The target was a DUF3168 domain-containing protein from Xanthomonadaceae. Its binding site lay along one face of a helix and extended onto neighboring strands and loops.

Target sequence: MIETIIQSLLTAQPALAGGQVYTDVLPDPVQSPYITHRYLGGELGMTFRGPDGSEAGSVQIDCWAESAGEATTLALQVYKRLSEQNTDFAASSIRRLPSAYDLNTKLHRVSWEVAITIAIAIDQEEQS

The starting design was a 63-residue helical minibinder: MKDFSREEVLEILRRLLGFEASPKGISEEMVRLFRKDFEEMSDEELEEMFEDNEELMEILKKN

Structure prediction before any mutation:
């Protein structure tokens, strides 16, 4: 499942945001900095499963921090990790989304939209 | 107000990401959005982000 793969990637050692990586539901109170990610398949594309069990979909990853610099630093760490892994999934695009500032929490957000394909190897040693 | 060139934004991103020889697929859309973000940051925010990198501090001083 795409969400589980993203969660594992971002929390692998060394864990990003000190391990504060959440899906749609945040602790109350939440400590900054933190990362949220959410699946976008129904809105921007469709999750589909091919005959070989592969999956494709999109995820939004939001990096929240008390300053724009901190949020940017965290976002670049996310980008690096997405760019350097090649074994669990394919990131066919990693799009930078516009930054935001949340007036209620007073946190800065820097975000990515990631198109992901999970290549599932079933009783085969190579994938082409 | 900072006014980073396209090439300066690419250099900033390369150094912050730790790319030694060439950037890894930095798109023009990324450059445009980070450029906007960097230009909107205060000098203090940029200095904090760049503080241990002499080359980045040099870029900041030119702007």
């Amino acid at each position: 499942m795409i969400e589980t793969i993203i969660q594992s990637l971002l929390t692998a050692q060394p864990a990003l945001a000190g391990g504060q990586v959440y899906t749609d539901v945040l602790p109350d109170p939440v400590q900054s900095p933190y990362i949220t990610h959410r699946y976008l398949g129904g809105e921007l594309g469709m999750t589909f499963r091919g005959p070989d069990g592969s999956e494709a979909g999109s995820v939004q990853i939001d990096c929240w921090a008390e300053s724009a610099g901190e949020a940017t630093t965290l976002a670049l760490q996310v980008y690096k990790r997405l760019s350097e892994q090649n074994t669990d999934f394919a990131a066919s695009s990693i799009r930078r989304l516009p930054s935001a500032y949340d007036l209620n929490t007073k946190l800065h957000r820097v975000s990515w939209e990631v198109a992901i394909t999970i290549a599932i190897a079933i009783d085969q040693e190579e994938q082409s | 107000m900072k006014d980073f060139s396209r090439e300066e934004v690419l250099e900033i991103l390369r150094r912050l990401l730790g790319f030694e020889a060439s950037p890894k697929g930095i798109s023009e859309e990324m450059v445009r959005l980070f450029r906007k973000d960097f230009e909107e940051m205060s000098d203090e925010e940029l200095e904090e982000m760049f503080e241990d990198n002499e080359e980045l501090m040099e870029i900041l001083k030119k702007n």

Target L76, Y79 and W112 offered a largely hydrophobic surface, flanked by R96 and S99, with A68, G69 and T72 near the beginning of the helix. All structures and changes in binding described here were computed, and none was measured experimentally. Each mutant was made from the best design so far, called the template, and compared with it. Changes always refer to binder residues.

L13F+I26T+E29F ranked far worse than the starting design. In the template, binder L13 in helix 1 rested against target L76, binder I26 grazed target Y79, and binder E29 formed a salt bridge with target R95. The mutant could not be placed reliably on the target. Crowding at position 13 or loss of the salt bridge may have contributed, but the changes were not separated, and all were dropped.

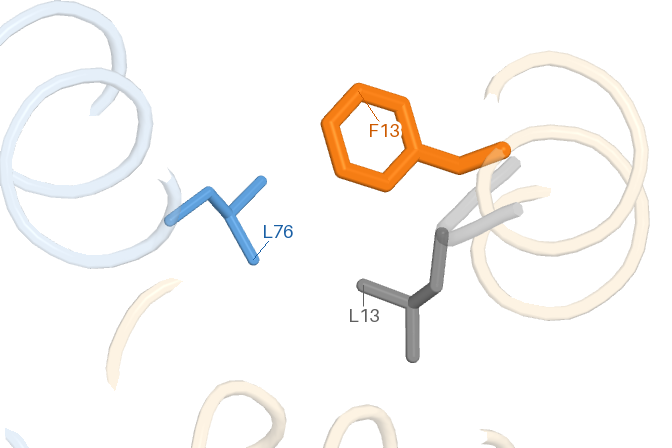
L13F beside target L76, with the mutant laid onto the template's pose, the old side chain gray, the new one orange and the target blue. Here and below, any dashes link polar atoms that lie close in one sampled model; the text goes by what most predictions agree on, which may be fewer bonds.

F19D was predicted to be tolerated, ranking about level with the template. Neither the aromatic ring nor the carboxylate made a lasting target contact from this loop position. The template kept F19.

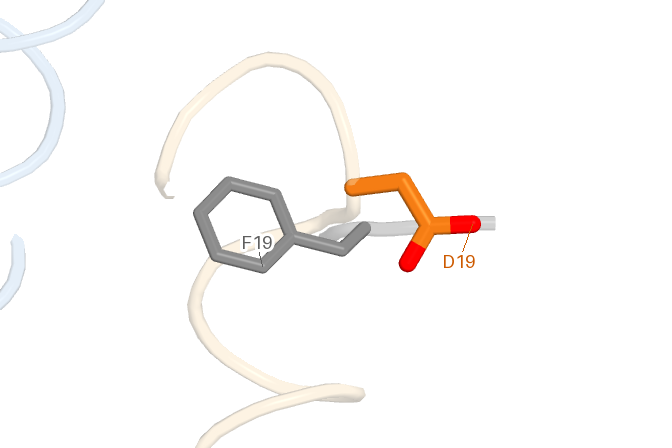
F19D, with no target residue close enough to be drawn.

R32E left the ranking essentially unchanged. It reversed a charge in helix 2, but neither side chain engaged the target steadily, which probably explained the indifference. The change was not carried forward.

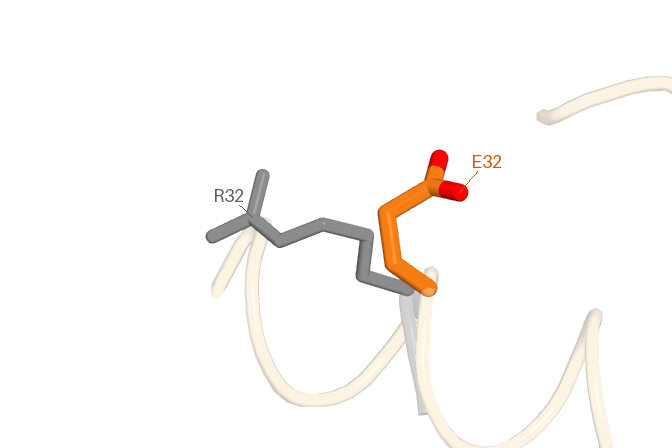
R32E, with no target residue within drawing range.

I26M was computed to be neutral. The isoleucine in this binder loop only brushed target Y79, whereas the longer, more flexible methionine settled against it. The fuller contact brought no predicted advantage, so I26 stayed.

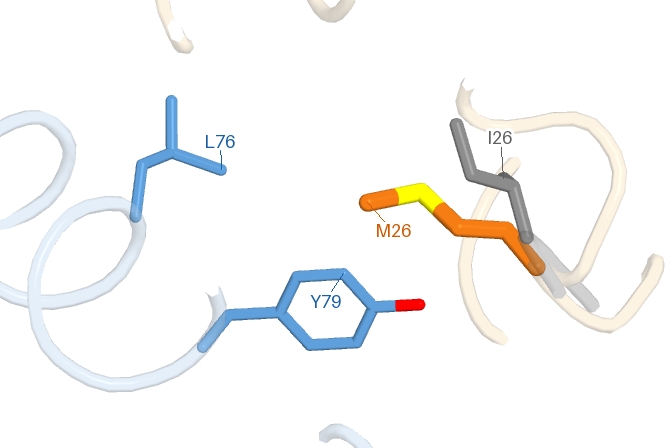
I26M with target L76 and Y79.

L13H+K24R+E45D was predicted to be severely damaging. Binder L13 had touched target L76, the backbone of binder K24 had hydrogen-bonded to target Y79, and binder E45 in helix 3 had hydrogen-bonded to the backbone of target A68. No dependable binding arrangement emerged for the mutant. Histidine put a polar ring at a hydrophobic contact, and aspartate shortened the carboxylate's reach. Either could have mattered, though no single change could be blamed, and the set was discarded.

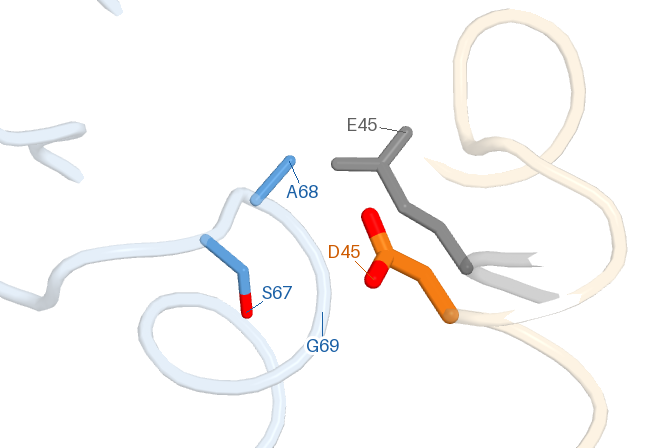
E45D with target S67, A68 and G69.

E45K was predicted to bind far more weakly. The template's glutamate had bonded to the backbone of target A68, while the lysine mutant had no trustworthy placement. Backbone NH groups at the beginning of a helix lack their usual partners and suit a carboxylate. Lysine is positively charged and cannot accept these bonds, so the result suggested that binder E45 anchored the complex by capping the target helix. E45 was retained.

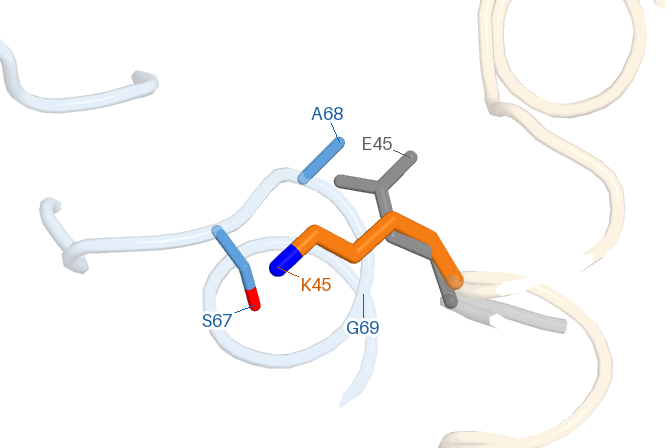
E45K with target S67, A68 and G69.

F34W was computed to be strongly unfavorable. From helix 2, binder F34 sat among target T72, L76, R96 and W112, and tryptophan touched the same residues. The contacts alone therefore did not explain the loss, although the larger indole may have fitted poorly in a space suited to a phenyl ring. The template was unchanged.

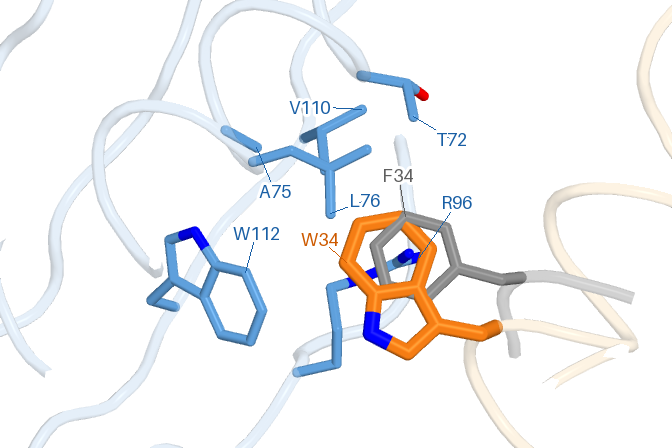
F34W among target T72, A75, L76, R96, V110 and W112.

S42P ranked better and became the new template. Neither serine nor proline made a persistent target contact from this loop between helices 2 and 3. Proline restricts the backbone and may have steadied the nearby binder residues M41 and E45, both of which met the beginning of the target helix, but the contacts did not establish this.

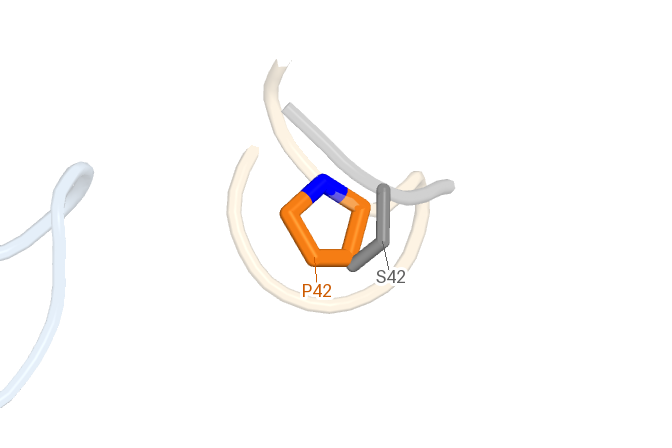
S42P, with no target residue near enough to show.

L16F+D37G+E45D ranked far below the S42P template. Binder L16 had leaned on target L76, and binder D37 had made a salt bridge with target R96 and a hydrogen bond to target S99. Binder E45 had lain against target S67 while bonding to the backbone of target A68 and G69. The mutant's position on the target was too uncertain to assign contacts. Glycine removed the D37 carboxylate and could have loosened helix 2, but the bulkier F16 and shorter D45 were also plausible causes. None was kept.

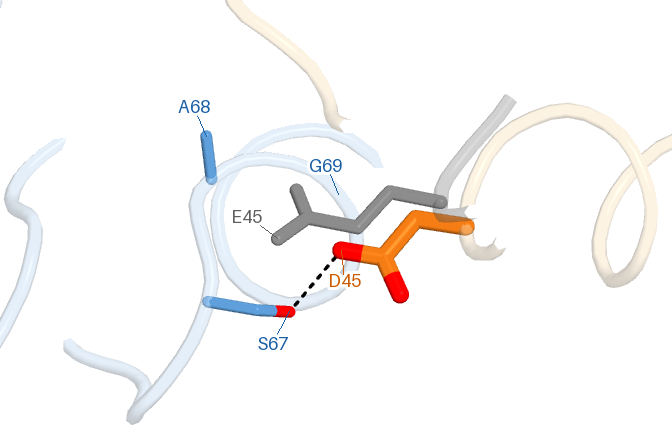
E45D beside target S67, A68 and G69.

S22L+V31I+E55K was predicted to bind more tightly. These positions lay in the first loop, helix 2 and helix 4, respectively, and none held a steady target contact before or after. The interface shifted elsewhere: binder F19 came to rest on target K80 and S83, binder P23 met target Y79, and binder L13 left target L76. This suggested that the loop had settled differently against the target, though no individual change could be credited. All three joined S42P in the template.

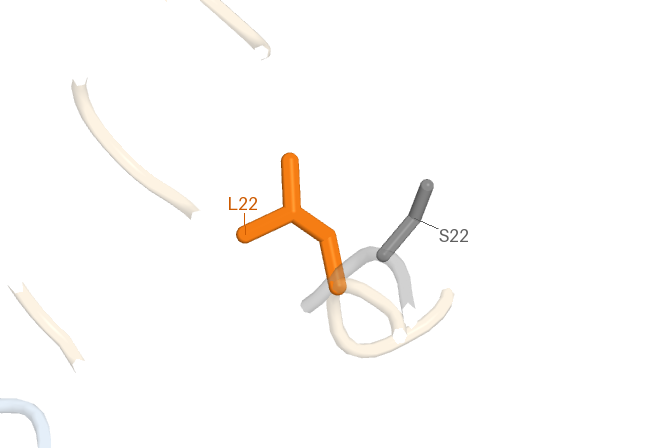
S22L, with no target residue close enough to appear.

I26M+S27T+N53S was predicted to be highly damaging and was rejected. Binder M26 again turned a glancing contact with target Y79 into a fuller one, while loop positions 27 and 53 remained without stable target partners. Binder L13 regained target L76, and binder F19 lost target S83, partly reversing the preceding shift. I26M alone had been tolerated in the starting design, so the loss may have come from the other changes, the combination or the altered template.

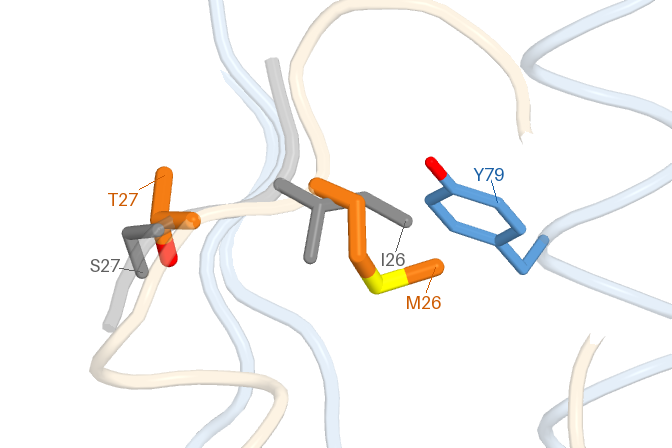
I26M and S27T with target Y79.

M49V ranked far worse. Binder M49 in helix 3 had spanned target G69 and T72, whereas valine reached only G69. Binder F19 also lost its contact with target S83. The short, branched valine probably could not cover this part of the target helix, and its lower helix propensity may have added to the cost. M49 stayed.

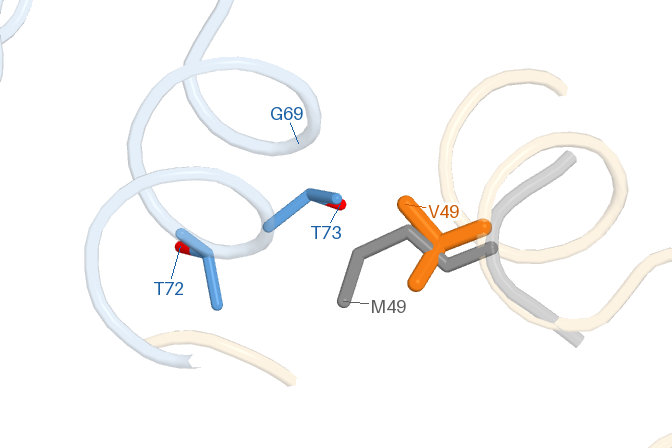
M49V with target G69, T72 and T73.

E54P made no appreciable difference to the ranking. Neither residue had a consistent target contact from the start of helix 4, and proline is generally easier to accommodate in a helix's first turn than in its middle. The template kept E54.

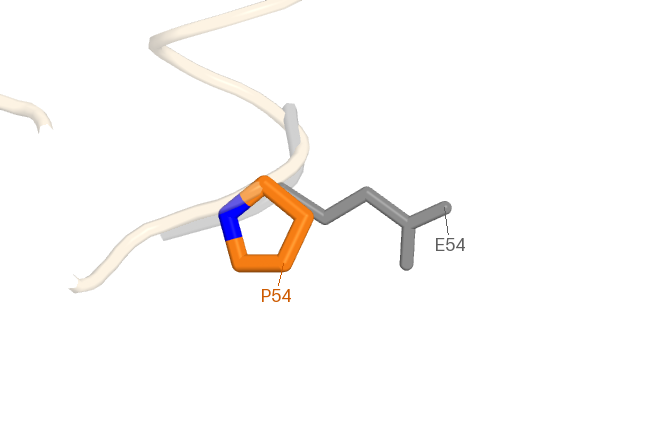
E54P, with no target residue within drawing distance.

G25K+I26M+E28P was computed to be very unfavorable. In the template, binder G25 in the loop and E28 at the start of helix 2 had no lasting target contacts, and I26 only skimmed target Y79. The mutant yielded no reliable complex. Glycine allows backbone angles that lysine disfavors, and proline imposes its own, so the approach to helix 2 may have been distorted. The cause was not isolated, and the changes were dropped.

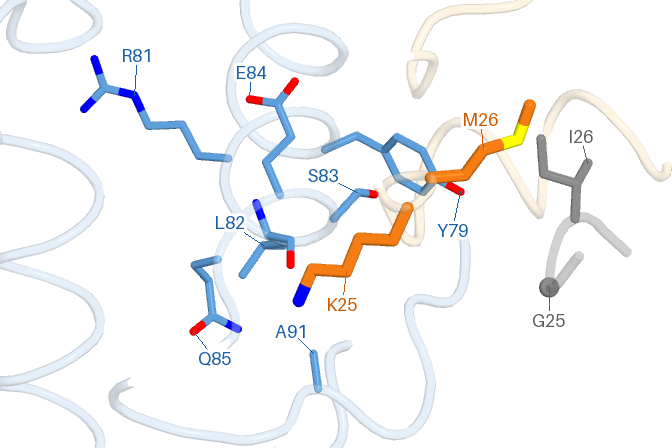
I26M and G25K, with the mutant laid onto the template's pose, near target residues including Y79, L82, S83 and E84.

E40N was predicted to be tolerated, without a gain, and was not adopted. Neither side chain engaged the target steadily from the end of helix 2. Binder F19 lost target S83 here too, which suggested that losing this contact did not by itself explain the large drops with M49V or I26M+S27T+N53S.

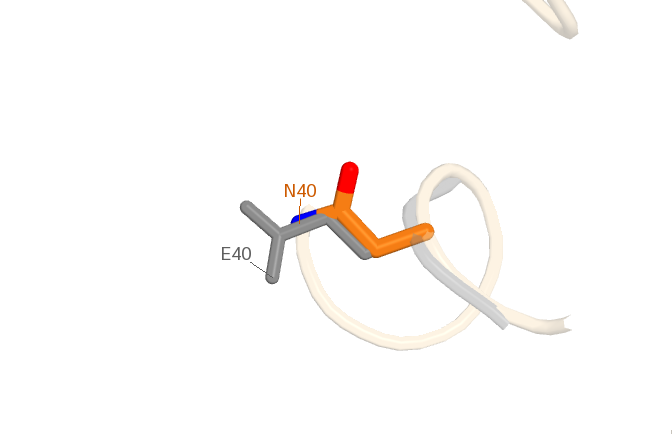
E40N, with no target residue near enough to be drawn.

F34W, made this time in the updated template, ranked worse. Tryptophan once more kept the phenylalanine's neighbors, target T72, L76, R96 and W112. The penalty was smaller than before, but its appearance in both backgrounds supported the inference that this pocket preferred the smaller ring. F34 was retained.

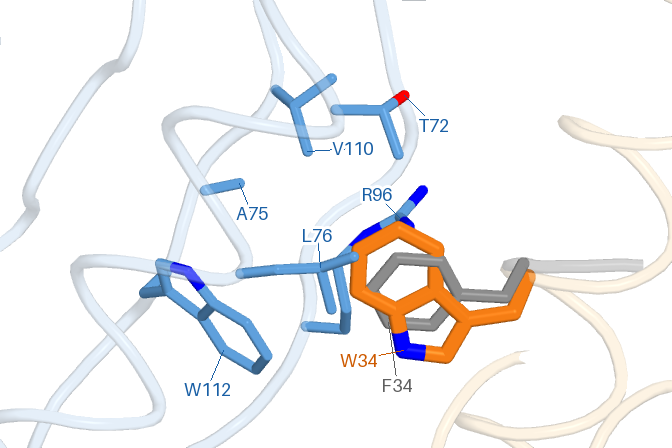
F34W surrounded by target T72, A75, L76, R96, V110 and W112.

The best design overall was S22L+V31I+S42P+E55K, which ranked far better than the start and had a confidently predicted interface.

Final sequence: MKDFSREEVLEILRRLLGFEALPKGISEEMIRLFRKDFEEMPDEELEEMFEDNEKLMEILKKN

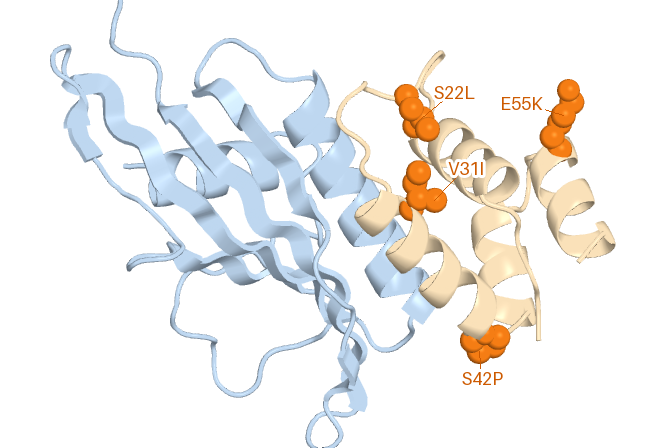
The whole final complex, with the target pale blue, the binder pale orange and side chains that differ from the start as orange spheres.

For this target, the predictions favored a hydrophobic center with polar anchors at its edges. Binder L16, L17, M30 and F34 together covered target L76, Y79 and W112, with binder L33 along target R96 to P98 and binder M41 on target A68 and G69. Single changes gave the clearest preferences: phenylalanine over tryptophan at binder position 34, long methionine over valine at 49, and glutamate over lysine at 45, facing the beginning of the target helix. An acidic residue at binder position 37 suited target R96 and S99, although it was never changed alone.

The predicted gains came from positions without steady target contacts: proline at 42, and the L22, I31 and K55 combination, with which binder F19 and P23 lay against the target helix. The predictions thus favored preserving the central side chains while varying the scaffold around them. They argued against enlarging F34, shortening M49 or reversing the charge of E45, and against making several changes at once around binder positions 25 to 28.